Redesigning a minibinder against the ribonuclease E inhibitor RraB

The target is RraB from Terriglobia: MANPFPSDDNGRVLLRMQENGDDLAKPRDIDFTVVFPGQSSAVAFADYFRRSGYKVSVEKTGSVPELPWDVIVVKHMIPSHNEIAEFENTLSDFASPLGGRNDGWGCFAQPTRH

The starting binder has 72 residues: NRERRRLAERLESRLEALRRRERIRDGIIYLRVGSRVYVFRLDDDPEREYRSEDEDLYFTVDEDDRVRIYFA

Here is the predicted structure of the unmutated complex.
């Protein structure tokens, strides 16, 4: 079946969602993860996005070498490729000067009515 | 095996965050972690072992709502 999405990591997720019958026109909460080398960087990033109105969590996981601080920003949005990429770019622009970077995203499915 | 432990920690943290916000969900979780995609079906599983569609791994949730990843 033809792939209507760009052939990048985000396009692969969206294709899997579409193939599994997800209603990609329905908004949902998406968890965007950004990883940081230190607590002060993670907290500064989190504080900025909290003030912008997002629900944000900070946790030290040790899961990414050199970047053990996870910050998860929750955005309620339609999961279009363009909107996801734009928000990831926004997160990256604020994270990069703090030594951080994006590490993916996740959500629950929103199935099409049967 | 150090890589597996790191991957497990990333998945555990991300799954716990999703489940904490969405207390109960039947259905499907989609996770992009780095360049990898994980799809978990949260069916009514009597053993409560939520398997990934694409990888030989699954997760469980304990009585404290902690997620643990196991590799097949």
């Amino acid at each position: 079946m033809a792939n209507p999405f760009p052939s990048d990591d985000n396009g692969r997720v969206l294709l899997r969602m579409q193939e599994n019958g997800d209603d990609l026109a329905k908004p949902r909460d998406i968890d965007f993860t950004v990883v940081f080398p230190g607590q002060s960087s993670a907290v500064a990033f989190a504080d900025y996005f909290r003030r912008s109105g997002y629900k944000v969590s900070v946790e030290k996981t040790g899961s990414v070498p050199e970047l053990p601080w996870d910050v998860i920003v929750v955005k309620h949005m339609i999961p279009s490729h363009n909107e996801i990429a734009e928000f990831e770019n926004t997160l990256s622009d604020f994270a990069s000067p703090l030594g951080g970077r994006n590490d993916g995203w996740g959500c629950f499915a929103q199935p099409t009515r049967h | 095996n150090r890589e597996r432990r790191r991957l497990a920690e990333r998945l555990e943290s991300r799954l716990e965050a999703l489940r904490r916000r969405e207390r109960i969900r039947d259905g499907i979780i989609y996770l992009r972690v780095g360049s990898r995609v994980y799809v978990f079906r949260l069916d009514d599983d009597p053993e409560r072992e939520y398997r990934s569609e694409d990888e030989d791994l699954y997760f469980t949730v304990d009585e404290d709502d902690r997620v643990r990843i196991y590799f097949a």

All structures and outcomes here are computed predictions, not measurements, and real binding may differ.

Are the binder changes Arg6Leu/Arg19Ile/Glu53Gln likely to reinforce the interaction with the target?

Result: Yes, it is predicted to be reinforced. On the binder's helix, Leu6 keeps the contact with target Pro65 and adds Ser63, while Ile19 just grazes target Phe108. In a binder loop, Gln53 trades a salt bridge to target Arg16 for a hydrogen bond. No single change can claim the credit. All three carry forward in the incumbent, the best design so far, on which each new variant is built and judged.

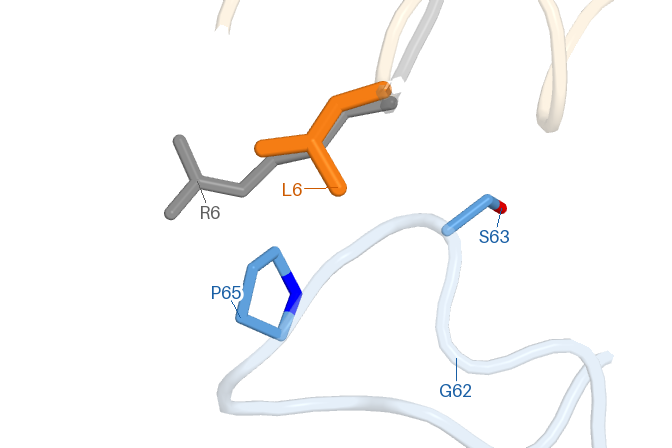
Arg6Leu, with the old side chain gray, the new one orange, and target Gly62, Ser63 and Pro65 blue. Only one of the repeated predictions is pictured each time, with dashes for its possible hydrogen bonds; the text counts only contacts that most of the models share.

How does Glu22Met/Val39Arg alter the interaction?

Result: The predicted interaction is greatly diminished. Binder position 22 loses target Phe108, strand position 39 loses target Arg16, and the binder shifts. Placing one arginine against another may cause repulsion, though either change could be responsible.

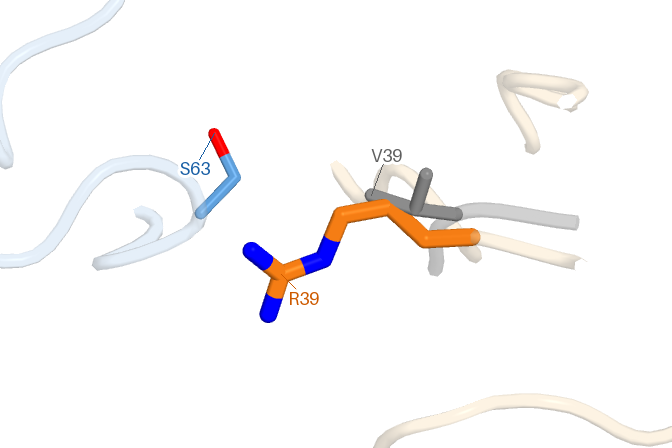
Val39Arg in superimposed binders, with target Ser63.

Is Arg10Phe/Tyr30Arg/Leu42Asp worth synthesizing for tighter binding?

Result: No, it is predicted to bind far worse. The variant cannot be placed reliably, so its contacts are unknown. It gives up binder Arg10's salt bridge to target Asp103 and the ring that rests on target Met17, and it puts a charge where binder Leu42 skims target Phe108.

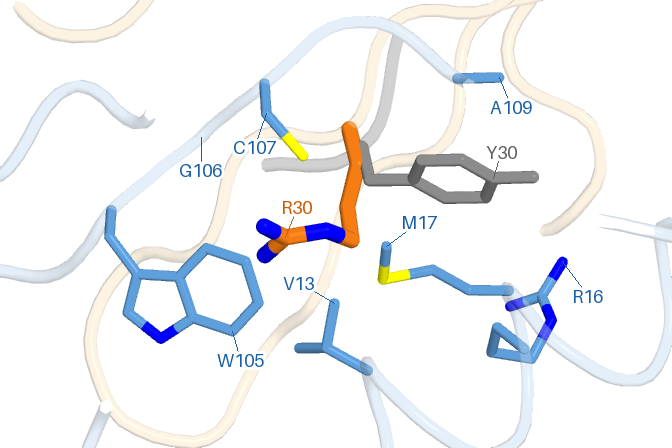
Tyr30Arg overlaid on the incumbent, near target Met17, Cys107 and Ala109.

Is Arg14Lys/Arg21Asp/Val33Tyr beneficial, detrimental or neutral?

Result: Neutral in the prediction, so the incumbent stays. Binder Lys14 keeps the salt bridge to target Asp103 but drops the one to Asp70, which binder Arg10 takes over. Binder Asp21 pairs with target Lys55 instead of Asp29 and Asp31, and binder Tyr33 leans on target Asp103. This charged surface seems to offer alternative partners.

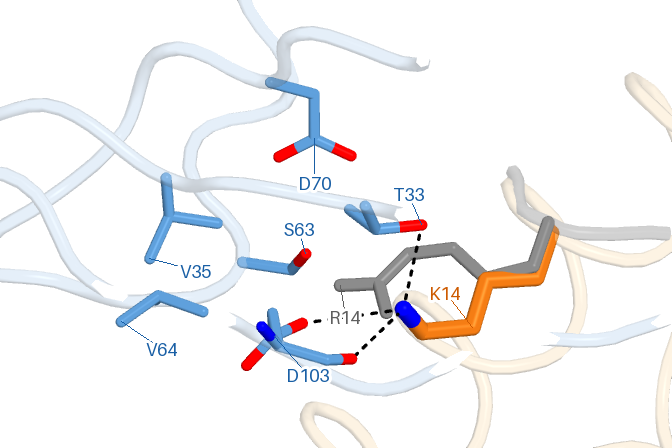
Arg14Lys with target Thr33, Asp70 and Asp103.

Does Tyr30Phe/Arg48Lys compromise recognition of the target?

Result: No, predicted recognition is about the same, and neither change is kept. On the binder's first strand, Phe30 retains tyrosine's contacts with target Met17, Asn20 and Ala109 and adds Asp22, suggesting that the hydroxyl is dispensable. Binder loop position 48 stays clear of the target.

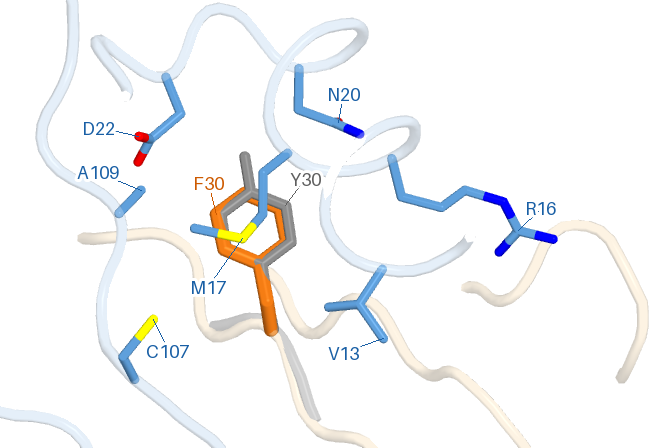
Tyr30Phe with target Met17, Asn20, Asp22 and Ala109.

Is Leu6Phe/Glu9Ala/Ser13Arg likely to reinforce the interaction?

Result: No, it is expected to stay much as it is. Where binder Ser13 hardly reaches the target, Arg13 forms a hydrogen bond to target Ser57 and a salt bridge to Glu59. Binder Ala9 still touches target Ser63, but binder Phe6 no longer does. New contacts do not guarantee a net gain.

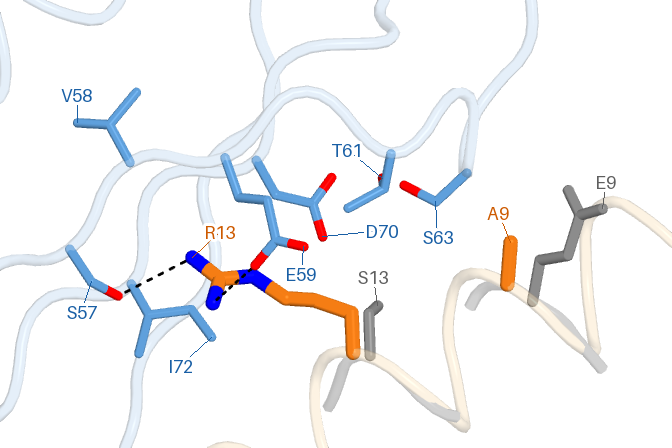
Ser13Arg/Glu9Ala with target Ser57, Glu59 and Ser63.

What does Leu6Glu/Leu57Phe do to the interaction?

Result: The modelled interaction is diminished. Binder Glu6 holds on to target Pro65 but loses Ser63, and a carboxylate may suit this uncharged stretch of loop less than leucine does. Binder position 57 makes no lasting target contact, although a larger residue there could act through the fold.

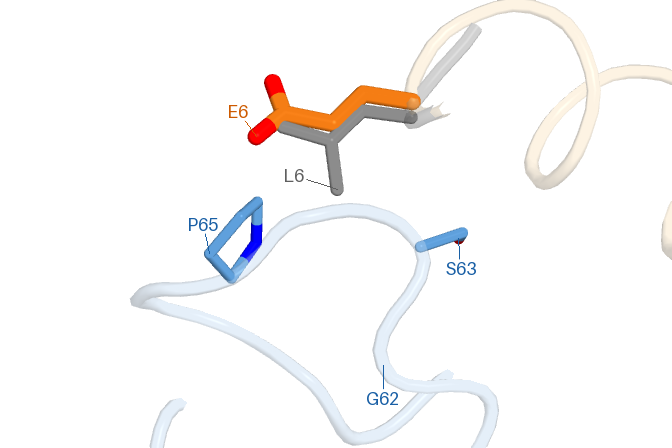
Leu6Glu with target Gly62, Ser63 and Pro65.

If tighter binding is the goal, is Glu22Gln/Ser35Ala worth making?

Result: Probably not, as predicted binding looks unchanged. Binder Gln22, similar in shape to glutamate, still lies against target Phe108. Binder position 35 bonds to target Arg12 through its backbone, which alanine preserves.

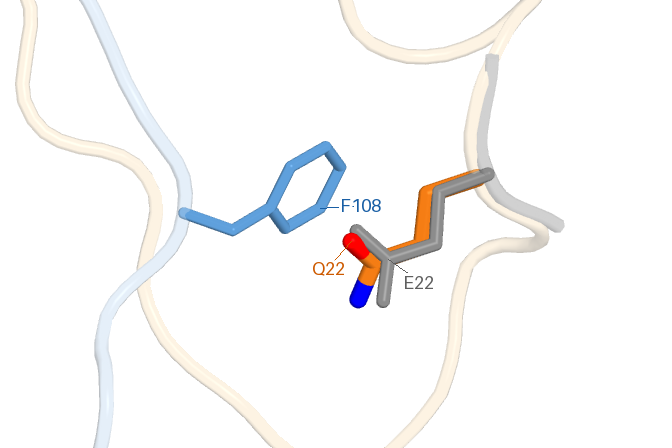
Glu22Gln with target Phe108.

Which label fits Arg21Ile/Arg32Ser: beneficial, detrimental or neutral?

Result: Strongly detrimental in the prediction. The binder docks differently, and neither new residue engages the target. Binder Arg21's salt bridges to target Asp29 and Asp31 disappear, as do binder Arg32's salt bridge to target Glu88 and its hydrogen bonds to Asn10 and the Trp105 backbone. Since the variant containing Arg21Asp holds up, losing Arg32 is a plausible cause, but isoleucine at 21 may also matter.

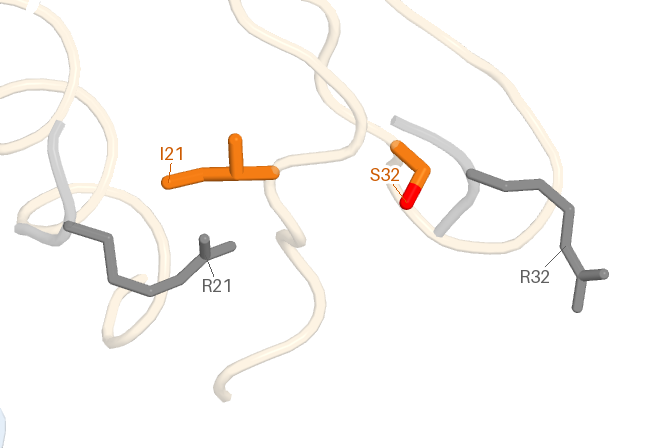
Arg32Ser/Arg21Ile in superimposed binders.

Is recognition compromised by Arg21Met/Glu22Ile/Val37Gln?

Result: Yes, predicted recognition is severely compromised. No dependable arrangement of the complex emerges, so new contacts cannot explain why. Binder Met21 lacks the charge to pair with target Asp29 and Asp31, and binder Gln37 puts a polar group where valine meets target Val13.

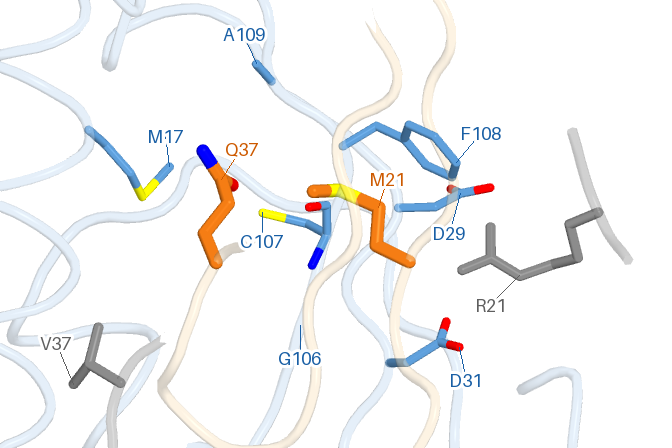
Arg21Met/Val37Gln overlaid on the incumbent, with target Asp29, Asp31 and Phe108.

Would Glu9Asp/Tyr30Gln/Asp54Glu reinforce the interaction?

Result: No, it is predicted to be undermined. Binder Gln30 keeps its backbone bond to target Cys107 and its contact with Met17, but loses Asn20 and Ala109. The swapped acids retain their target partners, Ser63 and Arg16, which points tentatively to the missing ring.

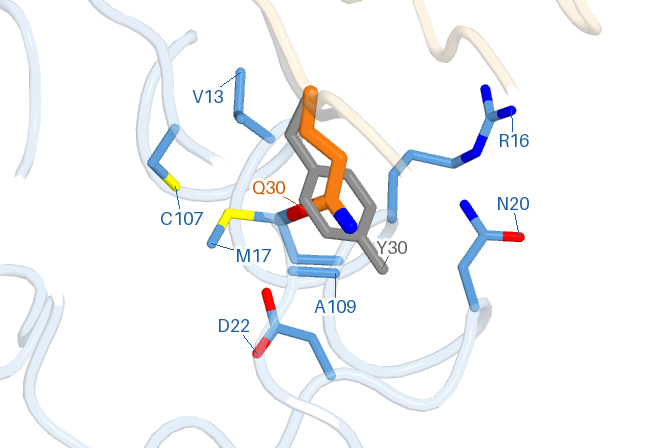
Tyr30Gln with target Met17, Asn20, Cys107 and Ala109.

How does Arg2Val/Leu18Asp affect the interaction?

Result: The computed interaction is greatly diminished. Binder Leu18 reaches from the helix to target Asp31, Gly106, Cys107 and Phe108. Its replacement packs only against Phe108 and brings a negative charge close to Asp31. Repulsion and lost packing probably matter more than the loss of binder Arg2's faint contact with target Pro65.

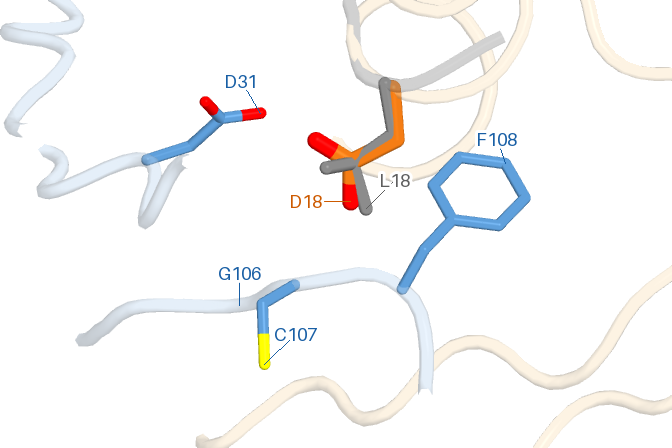
Leu18Asp with target Asp31, Gly106, Cys107 and Phe108.

Does Arg21Glu/Val37Tyr merit synthesis for tighter binding?

Result: Probably not, since binding is predicted to stay level. Binder Glu21 forfeits arginine's salt bridges and sits near the like-charged target Asp31, touching Lys55. On the binder's second strand, Tyr37 adds target Arg16 to its contacts with Arg12 and Val13. A loss and a gain may be cancelling.

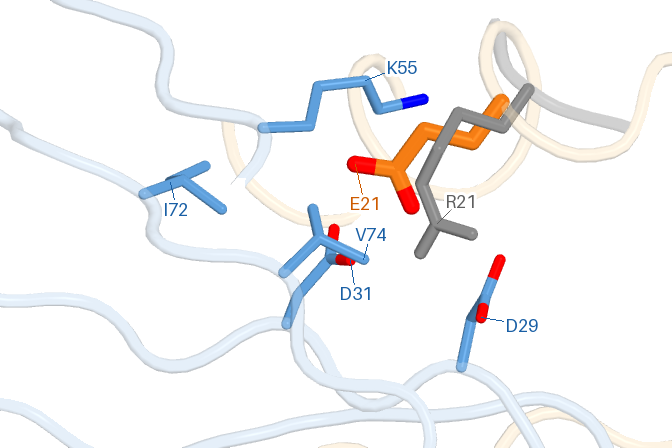
Arg21Glu with target Asp29, Asp31 and Lys55.

Would you call Leu15Met/Tyr30Phe/Asp56Glu beneficial, detrimental or neutral?

Result: Beneficial in the prediction, and this variant becomes the incumbent. Binder Phe30 makes the same contacts as tyrosine, while Met15 and Glu56 have no lasting ones. Elsewhere, binder Arg32 gains packing against target Trp105, and target Arg16 gains binder Val37 but loses its salt bridge to binder Asp54. The contacts do not clearly explain the gain, especially as the earlier variant with Tyr30Phe is neutral.

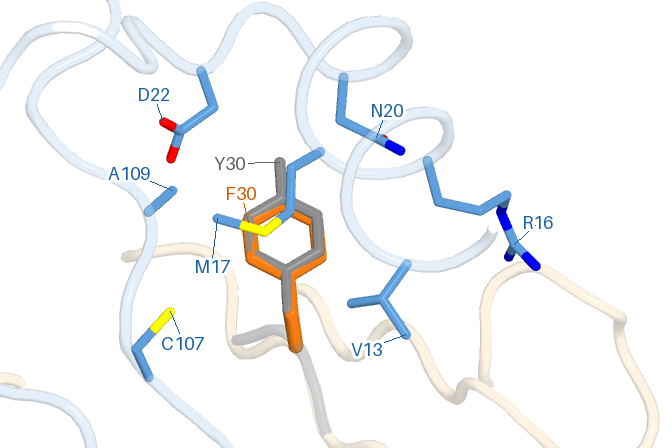
Tyr30Phe with target Arg16, Met17, Asn20 and Ala109.

Does Leu18Met/Glu22Pro/Phe30Trp compromise recognition?

Result: Yes, modelled recognition suffers. Binder Met18 and Trp30 preserve their predecessors' contacts, and the tryptophan even reaches target Arg16. Binder Pro22, however, loses target Phe108. Proline lacks the backbone hydrogen used in helical bonding and may distort the helix, though its effect is not isolated here.

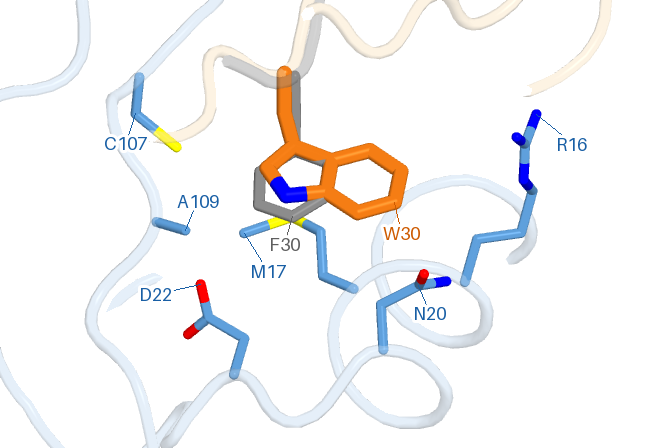
Phe30Trp with target Arg16, Met17 and Asn20.

Is the interaction likely to be reinforced by Arg10Asn/Phe30Gly?

Result: No, it is expected to weaken. Binder Asn10 gains a backbone hydrogen bond to target Ser63 but loses Val64 and the salt bridge to Asp103. Binder Gly30 still pairs with the backbone of target Cys107, yet has no side chain to cover Met17, Asn20 and Ala109. Both losses could contribute.

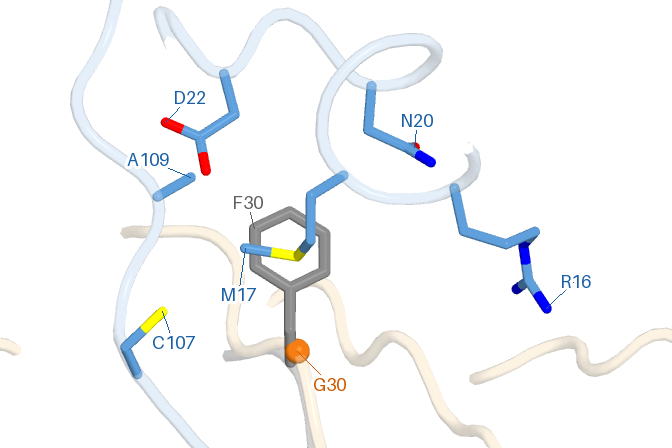
Phe30Gly with target Met17, Asn20, Cys107 and Ala109.

How is the interaction altered by Arg21Leu/Phe30Leu/Leu31Glu?

Result: It is predicted to be greatly diminished. The binder's placement is too uncertain to read contacts from. Besides removing a salt-bridging arginine and an aromatic ring, the variant introduces a charge where binder Leu31 brushes target Trp105 and Gly106, which might unsettle the pairing strand.

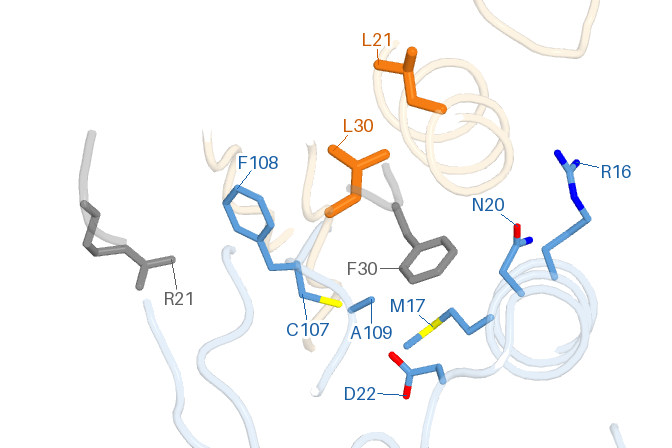
Phe30Leu/Arg21Leu overlaid on the incumbent, with target Met17, Cys107 and Phe108.

Is Ile24Lys/Glu55Gly worth synthesizing for tighter binding?

Result: Yes, it is predicted to bind better, and both loop changes are kept. Binder Lys24 rests on target Phe108 as isoleucine does, position 55 stays off the target, and binder Arg21 adds packing against target Asp29. A more positive binder may suit this acidic surface, but the contacts alone leave the reason open.

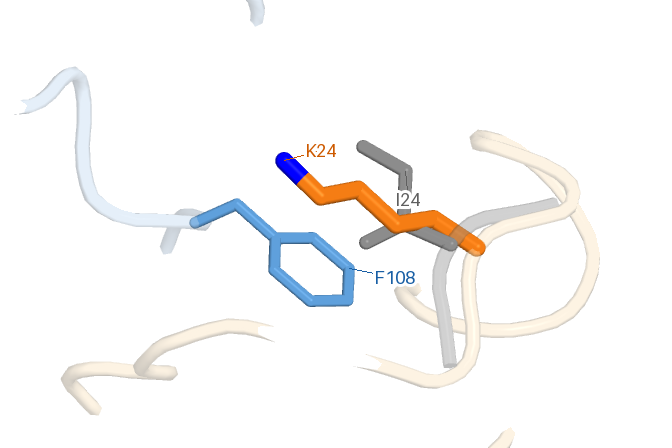
Ile24Lys with target Phe108.

This last variant is the best overall: NRERRLLAERLESRMEALIRRERKRDGIIFLRVGSRVYVFRLDDDPEREYRSQDGELYFTVDEDDRVRIYFA

It carries Arg6Leu/Leu15Met/Arg19Ile/Ile24Lys/Tyr30Phe/Glu53Gln/Glu55Gly/Asp56Glu. It is predicted to bind far better than the starting design, and its interface is modelled with confidence.

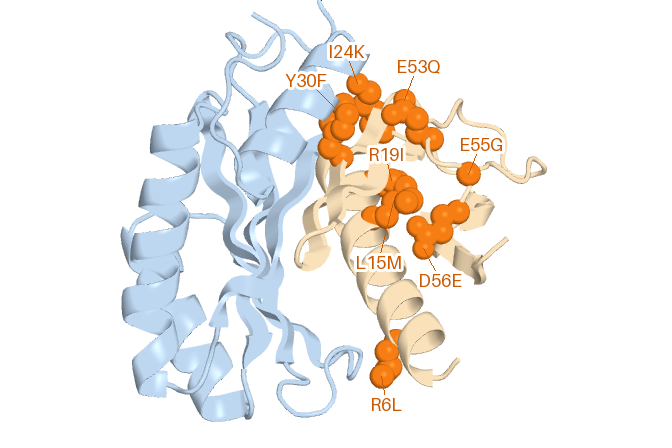
The final complex, with the target pale blue, the binder pale orange and side chains that differ from the start as orange spheres.

For this target, the predictions favor a binder strand whose positions 28, 30 and 32 pair backbone to backbone with target Ala109, Cys107 and Trp105. Binder position 30 does best with phenylalanine or tyrosine over target Met17, and arginine at 32 reaches target Asn10 and Glu88. On the next binder strand, valine or tyrosine at 37 and valine at 39 suit the target helix around Val13 and Arg16.

Along the binder helix, the predictions favor leucine at 6 against target Pro65, positive side chains at 10 and 14 near target Asp70 and Asp103, and leucine at 18 over target Gly106 to Phe108. Glutamate or glutamine at binder position 22 maintains contact with target Phe108. Binder Arg21 pairs with target Asp29 and Asp31, although variants with an acid at 21 hold level.

The predictions disfavor variants with an acid at binder position 6, 18 or 31, a nonpolar residue at 21 or 22, no aromatic ring at 30, serine at 32 or arginine at 39. Each of these comes with other changes, so the individual warnings remain inferences.